The target was a bacterial ribbon-helix-helix protein, of the CopG domain-containing type.

Target sequence: MSEIVSLELPGESLRSAQEVASRTHRRVEDVLVEWIDKAAAEVPVESLSDESILSLCDMQMTDADQETLSRLLSRNRENRLSELERRQLGDLMTVYRRGLVRKAQAWKEAVARGLKASLS

Starting minibinder: WIIAIIIIIALIILRVLEYIEEEFRRRGKSRRRRSRLLDFPARIYRAVDGLLDGLARYYRRRHGSSGGSSRRRFRWFARDIIIA

Structure prediction before any mutation:
């Protein structure tokens, strides 16, 4: 269900994205997708549609990512993490926390809107 | 009411863990200590995730939801990583 969307960007936004892409050795499109995803992740759960809120309530970390987390934690306990693996573990922990916060906020909003009222 | 309280407690716990993690980064503790301390927050995160999953199962039982919905869970984690 992916869609292709064509956008016209203001020159200032494009130049900023190009500068970031050059510094990070990435394509401009990748930087733009990242910025749009960050903005979407910063959207308050309270402003999302009922369907989106219900979808967030059921979100779960993939089994692959959970497995990666478990592996990194096990290696961490053995003091065998490389510098790269340690950064990866830290990033993974941060994303997990952020996702859980959004999931909990979605549950709160669903209850407030009465989408889960039958549970009470 | 009970469900709302559980959700609020989960949010508070996550907020406290966020503060603790930031404080450890600022203090520049040794990587051995930071590595050990990461085990504790990970256990808390999994406990909160299990709590929310328990709420989902409880809701599913009361409404008779199909079990097939669990196969269509979004990969919020991959999207959030790309954003971050």
């Amino acid at each position: 269900m992916s869609e292709i969307v064509s956008l016209e960007l203001p020159g200032e936004s494009l130049r900023s994205a190009q500068e970031v892409a050059s510094r990070t050795h990435r394509r401009v499109e990748d930087v733009l997708v990242e910025w749009i995803d960050k903005a979407a992740a910063e959207v308050p759960v309270e402003s999302l549609s009922d369907e989106s809120i219900l979808s967030l309530c059921d979100m779960q970390m993939t089994d692959a990512d959970q497995e990666t987390l478990s592996r990194l934690l096990s290696r961490n306990r053995e003091n065998r993490l490389s510098e790269l693996e340690r950064r990866q573990l830290g990033d993974l922990m941060t994303v997990y926390r952020r996702g859980l916060v959004r999931k909990a906020q979605a549950w709160k909003e669903a209850v407030a809107r009465g989408l889960k009222a039958s549970l009470s | 009411w009970i469900i709302a309280i559980i959700i609020i407690i989960a949010l508070i716990i996550l907020r406290v863990l966020e503060y603790i993690e930031e404080e450890f980064r600022r203090r520049g503790k040794s990587r051995r200590r930071r590595s050990r301390l990461l085990d504790f927050p990970a256990r808390i995160y999994r406990a909160v995730d299990g709590l929310l999953d328990g709420l989902a199962r409880y809701y599913r039982r009361r409404h008779g939801s199909s079990g097939g919905s669990s196969r269509r869970r979004f990969r919020w984690f991959a999207r959030d990583i790309i954003i971050a």

All structures and outcomes were computed rather than measured, with changes in binding judged by how a structure prediction model scored each variant's interface.

The first variant made the substitution S35R in the binder's second helix. The starting design had no reliable placement on the target, so Ser35 had no assignable partners. The predicted effect was neutral, the placement stayed uncertain, and the start was retained.

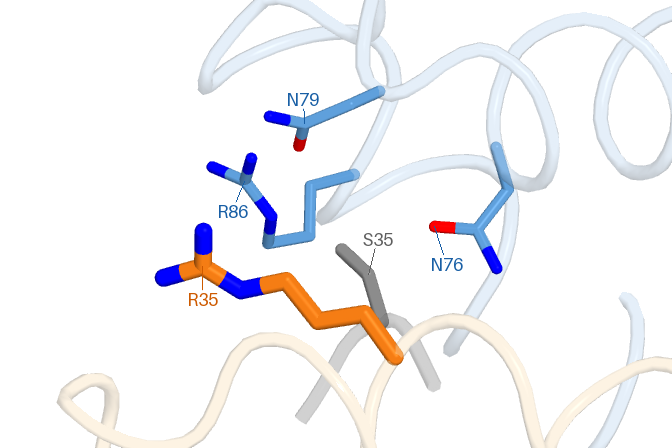
S35R is shown with the old side chain gray, the new one orange, and target Asn76, Asn79 and Arg86 blue. Each close-up shows one of several predicted models, with close polar atoms joined by dashes; only those that persist from model to model count as bonds in the text.

D39R in the second helix was paired with I81D in a loop, again without known contacts. This variant was inferior by the score and was dropped. With neither complex reliably placed, contacts could not explain why.

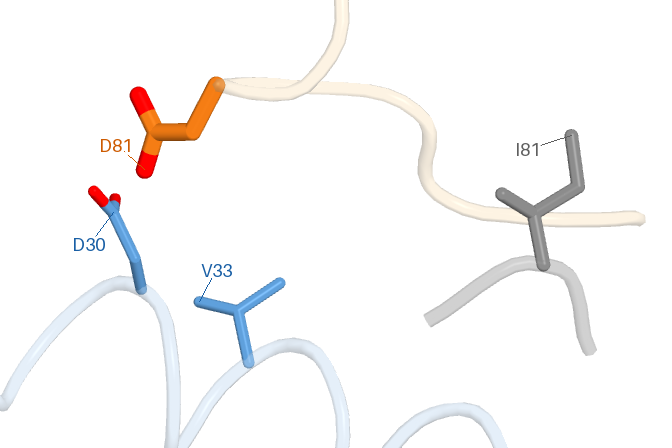
I81D is shown near target Asp30 and Val33, with the old binder laid onto the new pose.

E21A in the first helix accompanied S35R and P41Q in the second, all at positions without defined partners. The variant came out ahead in the prediction and became the best design so far. Arg35 lay against target Asn76 and Asn79, hydrogen bonding to the Asn76 backbone, while Gln41 grazed target Met93 and Ala21 made no consistent contact. Since S35R alone had made no difference, at least one companion substitution mattered. Removing a proline may have steadied the second helix.

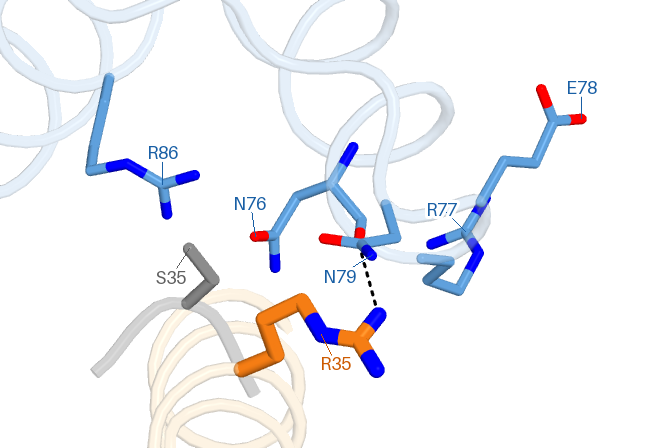
S35R is shown beside target Asn76, Arg77, Glu78, Asn79 and Arg86.

W1S replaced the binder's N-terminal tryptophan, which had no lasting target contact. The predicted effect was strongly positive, and the substitution was carried forward. Ser1 only brushed target Val111 and Ser118. Elsewhere, binder Arg46 gained a hydrogen bond to target Gln66, while binder Leu14 left target Leu100 and binder Asp49 lost its salt bridge to target Lys103. Removing a bulky terminal ring perhaps let the helices seat better.

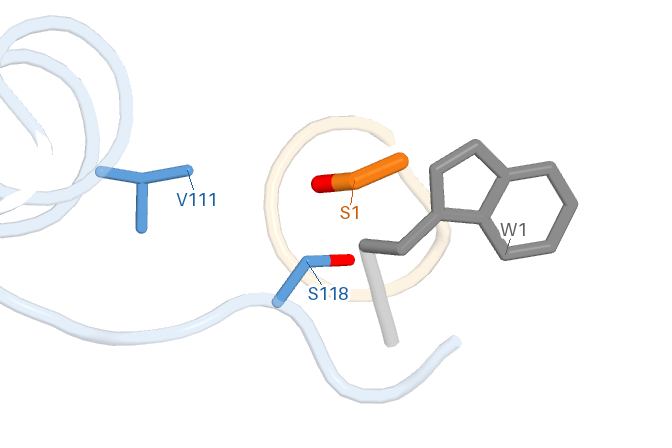
W1S is shown with target Val111 and Ser118.

D80V changed a binder loop aspartate that had no regular partner. The score was about level, and Asp80 stayed. In a shifted pose, Val80 skimmed target Val5 and Val33, and the binder regained its Leu14 packing and Asp49 salt bridge, apparently without net benefit.

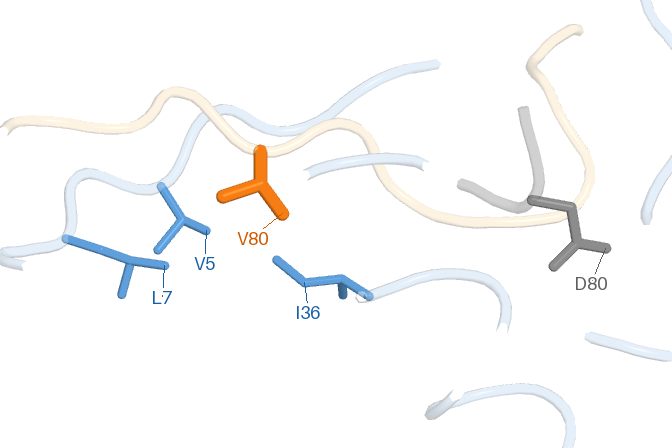
D80V is shown near target Val5, Leu7 and Ile36, with the old binder laid onto the new pose.

D53N removed the charge from a second-helix residue lightly touching target Gln60. The predicted effect was negligible, so it was not kept. Asn53 hydrogen bonded to target Lys103, but such a bond may do little more than replace one to water.

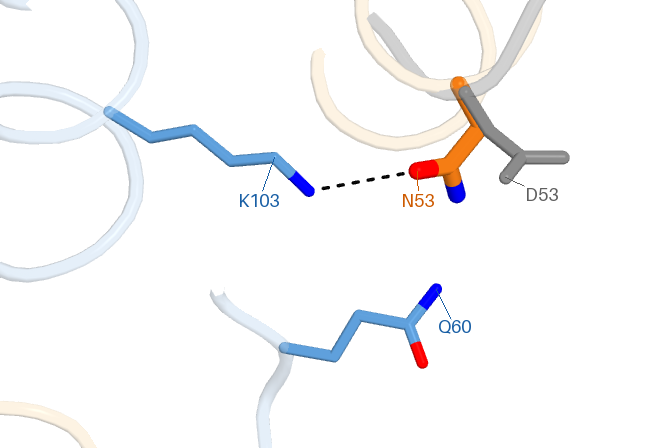
D53N is shown with target Gln60 and Lys103.

E18H, A42M and D49N altered both helices. Glu18 had formed a salt bridge with target Arg97, Ala42 had rested against target Leu73 and Met93, and Asp49 had contacted target Leu100 and hydrogen bonded to Tyr96. The variant tied with the best design so far and was set aside. His18 hydrogen bonded to target Arg97, Met42 additionally reached target Leu69 and Tyr96, and Asn49 bonded to target Gln60 and Lys103. However, the pose moved, separating binder Tyr45 from target Met93 and Leu100 and breaking binder Arg46's bond to target Gln66. Gains and losses may have cancelled.

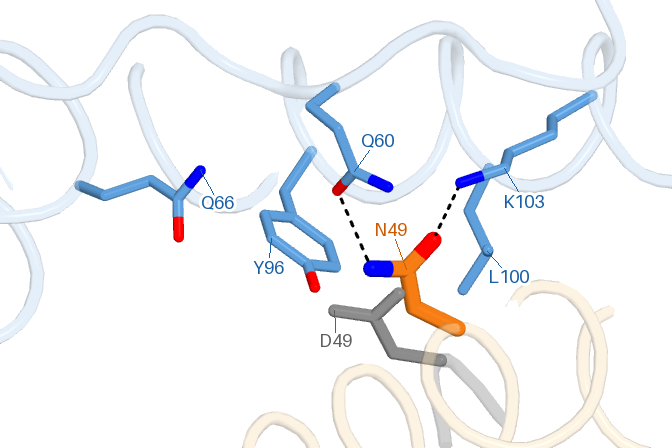
D49N is shown among target Gln60, Gln66, Tyr96, Leu100 and Lys103.

I3V shortened a first-helix side chain lying against target Leu119. The prediction was essentially unchanged, and Ile3 stayed. Valine preserved that contact, suggesting that either branched hydrophobic residue sufficed.

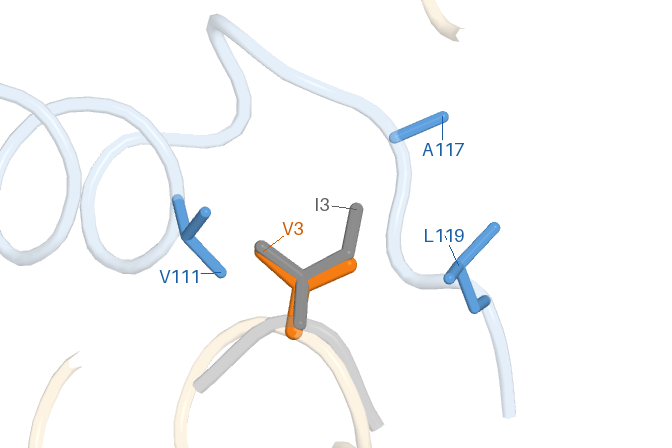
I3V is shown with target Val111, Ala117 and Leu119.

R31P replaced a second-helix arginine that sat near the like charge of target Arg86. The variant came out far behind in the prediction and was discarded. Pro31 had no stable partner, and the binder shifted, losing the packing of Ile7 against target Trp107 and Lys108 and of Leu11 against target Ala104. Binder Arg15 and Arg25 also approached target Arg97 and Arg86, respectively. Proline lacks a backbone amide hydrogen and probably disturbed the helix, outweighing any relief from repulsion.

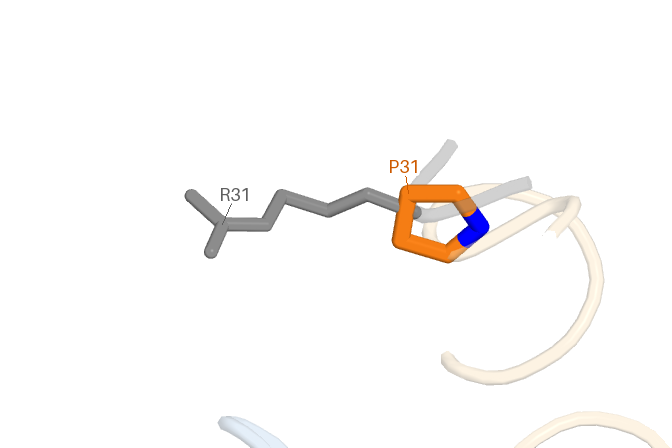
R31P is shown with the old binder laid onto the new pose and no target residue close enough to draw.

D80L and I82A changed loop residues that did not consistently reach the target. Their predicted effect was neutral, and neither was retained. Leu80 leaned on target Arg98, Ala82 grazed target Glu34 and Lys38, and binder Arg79 formed a salt bridge with target Asp37. The cost of ordering a loose tail may have offset these contacts.

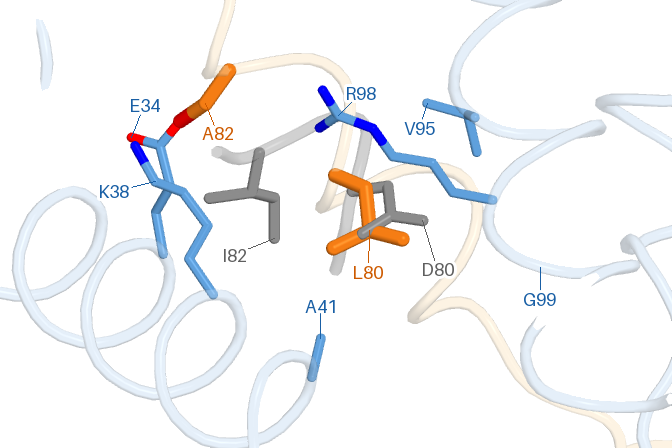
D80L and I82A are shown with target residues including Glu34, Lys38 and Arg98.

R79H replaced another unengaged loop residue. The variant was neither superior nor inferior by the score, so Arg79 remained. His79 lay against target Asp37 and Lys38 and hydrogen bonded to the Asp37 backbone, again suggesting that extra tail contacts counted for little.

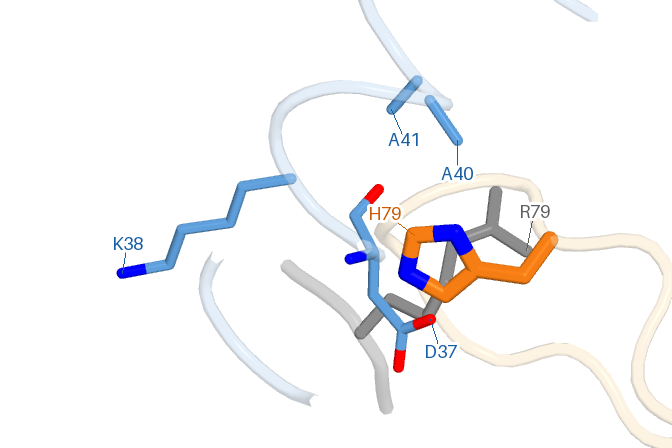
R79H is shown near target Asp37, Lys38, Ala40 and Ala41, with the old binder laid onto the new pose.

D39E and R46V came together in the second helix. Asp39 had formed a salt bridge with target Arg77, while Arg46 had hydrogen bonded to target Gln66 and Ser70 and rested on Tyr96. The variant came out level and was not adopted. In its shifted pose, Glu39 touched target Arg77 without the salt bridge, and Val46 scarcely reached target Tyr96. Those polar interactions therefore seemed dispensable, at least in this combination.

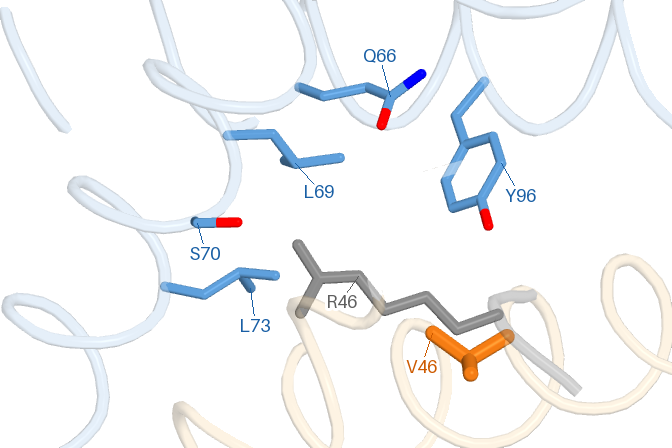
R46V is shown with target Gln66, Leu69, Ser70, Leu73 and Tyr96.

L14P changed a first-helix leucine lying against target Val101, and R73Q changed a loop arginine brushing target Gln60 and Thr62. The pair was superior by the score and gave the new best design so far. Pro14 only grazed target Arg97, as Gln73 did target Gln60. Binder Arg15 now met target Val101, Arg46 met target Leu69, and Asp49 recovered its salt bridge to target Lys103. In exchange, binder Ile7 left target Ala104, Leu11 left target Val101, and Glu18 lost its salt bridge. Proline may have adjusted the first helix favorably, but neither substitution was tested alone.

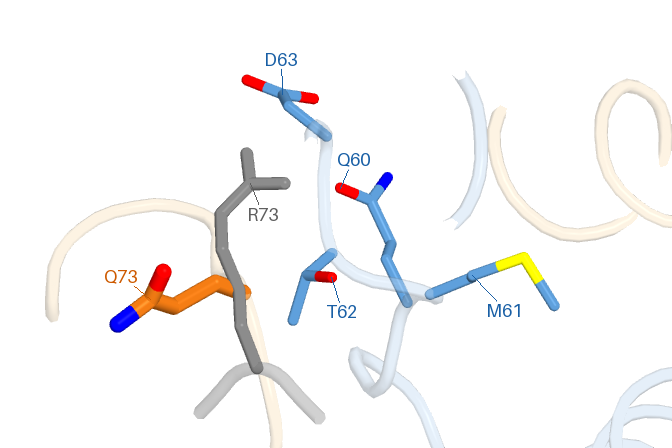
R73Q is shown beside target Gln60, Met61, Thr62 and Asp63.

A10R and P14L in the first helix were combined with F74N in the loop. Ala10 had lightly touched target Val101 and Ala104, Pro14 had grazed target Arg97, and Phe74 had rested on target Met59. The predicted effect was strongly negative, and the set was rejected. Arg10 found no stable partner, and Asn74 merely brushed target Thr62. Leu14 met target Leu100 and Val101 and the earlier first-helix contacts returned, while binder Arg15's packing and Asp49's salt bridge disappeared. Leucine had been tolerated before, so a bulky charge at position 10 or the missing aromatic ring at 74 plausibly contributed.

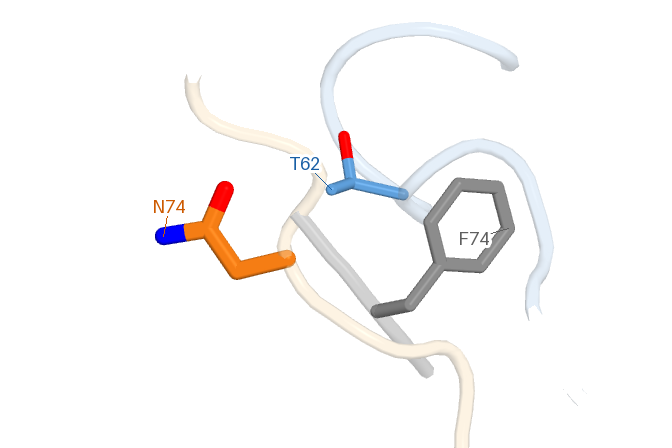
F74N is shown near target Thr62, with the old binder laid onto the new pose.

I3V was tried again, now with I83A. Ile3 had contacted target Leu119, whereas loop residue Ile83 had no regular partner. The score hardly moved, and neither substitution was kept. Val3 held the same contact and Ala83 remained unengaged, consistent with little need for the extra bulk.

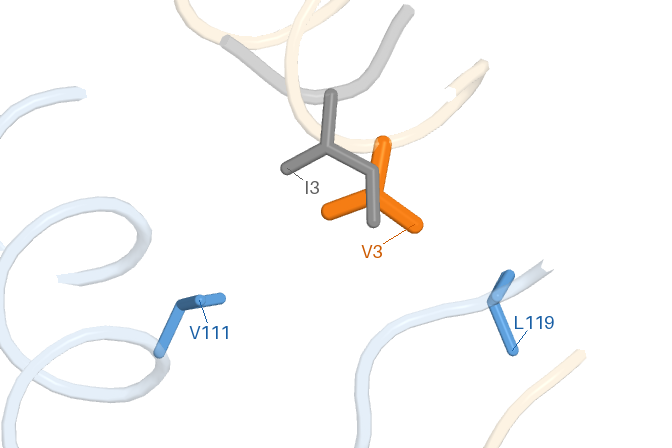
I3V is shown with target Val111 and Leu119.

Y58F removed the hydroxyl from a second-helix tyrosine resting on target Leu119. The prediction was a tie, leaving Tyr58 in place. Phenylalanine maintained the packing, so the ring probably supplied what this contact needed.

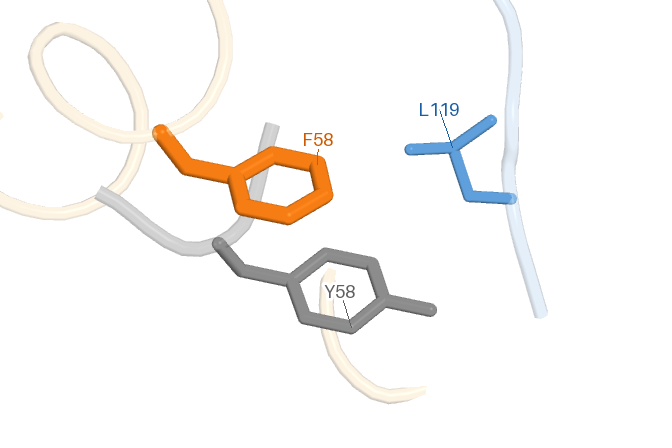
Y58F is shown with target Leu119.

D53S and H63Q in the second helix accompanied A78W in the loop. Asp53 had grazed target Gln60, and the others had no persistent contacts. The predicted effect was neutral, and the best design so far stood. Ser53 and Gln63 skimmed target Gln60 and Leu115, respectively. Trp78 nestled among target residues including Met59, Met61, Val95, Tyr96 and Leu100, and hydrogen bonded to the Gln60 backbone. An indole suits such a hydrophobic patch, so the contacts did not explain the lack of gain.

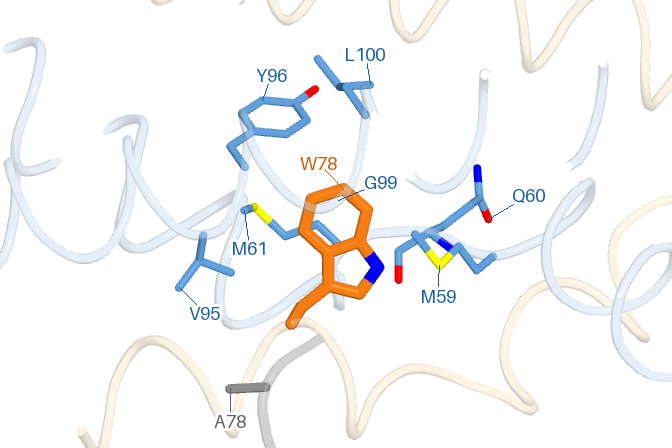
A78W is shown among target residues including Met59, Met61, Val95 and Tyr96, with the old binder laid onto the new pose.

D39Y and A84Y replaced the second-helix aspartate paired with target Arg77 and the unengaged C-terminal alanine. The variant was far inferior by the score and was dropped. It could no longer be placed reliably, so no new contacts could be assigned. Losing the salt bridge had been tolerated with Glu39, which suggested that tyrosine's bulk at either site, or the loss of negative charge, was responsible.

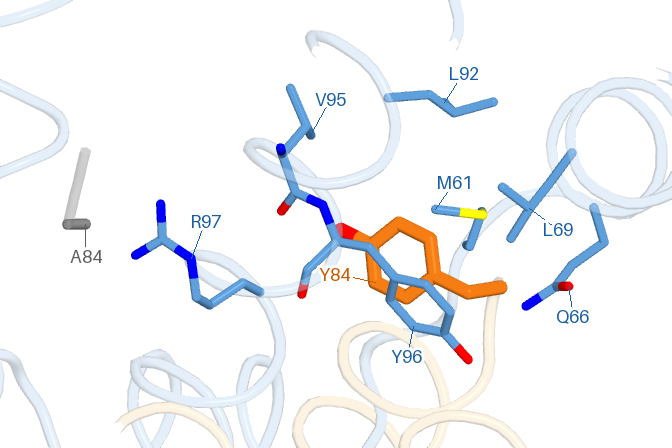
A84Y is shown near target residues including Met61, Leu69, Val95 and Tyr96, with the variant laid onto the earlier design's pose.

The best design overall carried W1S, L14P, E21A, S35R, P41Q and R73Q. It came out far ahead of the start in the prediction, with a confidently modelled interface.

Final sequence: SIIAIIIIIALIIPRVLEYIAEEFRRRGKSRRRRRRLLDFQARIYRAVDGLLDGLARYYRRRHGSSGGSSRRQFRWFARDIIIA

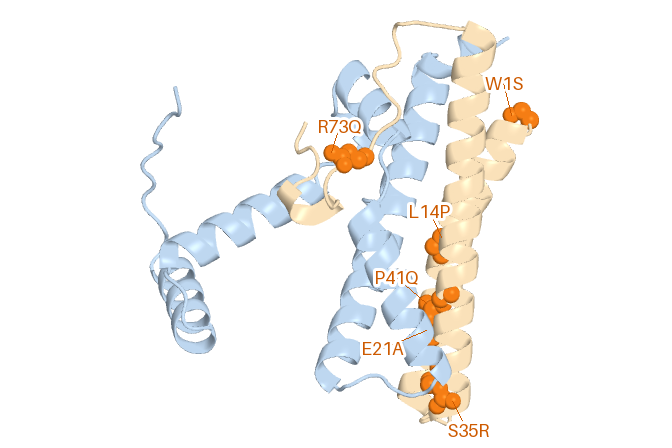
The final complex is shown with the target pale blue, the binder pale orange, and side chains differing from the start as orange spheres.

For this target, the predictions favored two helices presenting a largely hydrophobic face. On the first, binder Ile3 met target Leu119, Ile7 met target Trp107 and Lys108, and Leu11 met target Ala104 and Gln105. On the second, binder Leu38 and Ala42 covered target Leu73, Leu89 and Met93, and Tyr45 lay across target Met93, Tyr96, Arg97 and Leu100. Binder Leu52 and Leu55 met target Trp107, while Tyr58 and Tyr59 met target Leu119. The binder's loop aromatics, Phe74 and Trp76, covered target Met59, Met61 and Val95. Valine served equally at position 3 and phenylalanine at 58, but most of these positions were never varied, so their preferences rested on modelled contacts alone.

Polar side chains completed the favored interface: binder Arg35 at target Asn76 and Asn79, Asp39 at target Arg77, Arg46 at target Gln66 and Ser70, and Asp49 at target Tyr96 and Lys103. Several of these bonds appeared exchangeable, and added tail contacts brought no predicted gain. The clearest single preference was for serine over tryptophan at position 1, and the clearest thing to avoid was proline at 31, although proline at 14 belonged to a favorable pair. The predictions also disfavored D39R with I81D, D39Y with A84Y, and A10R with P14L and F74N, making an acidic residue at 39, a small one at 10 and an aromatic one at 74 the cautious choices.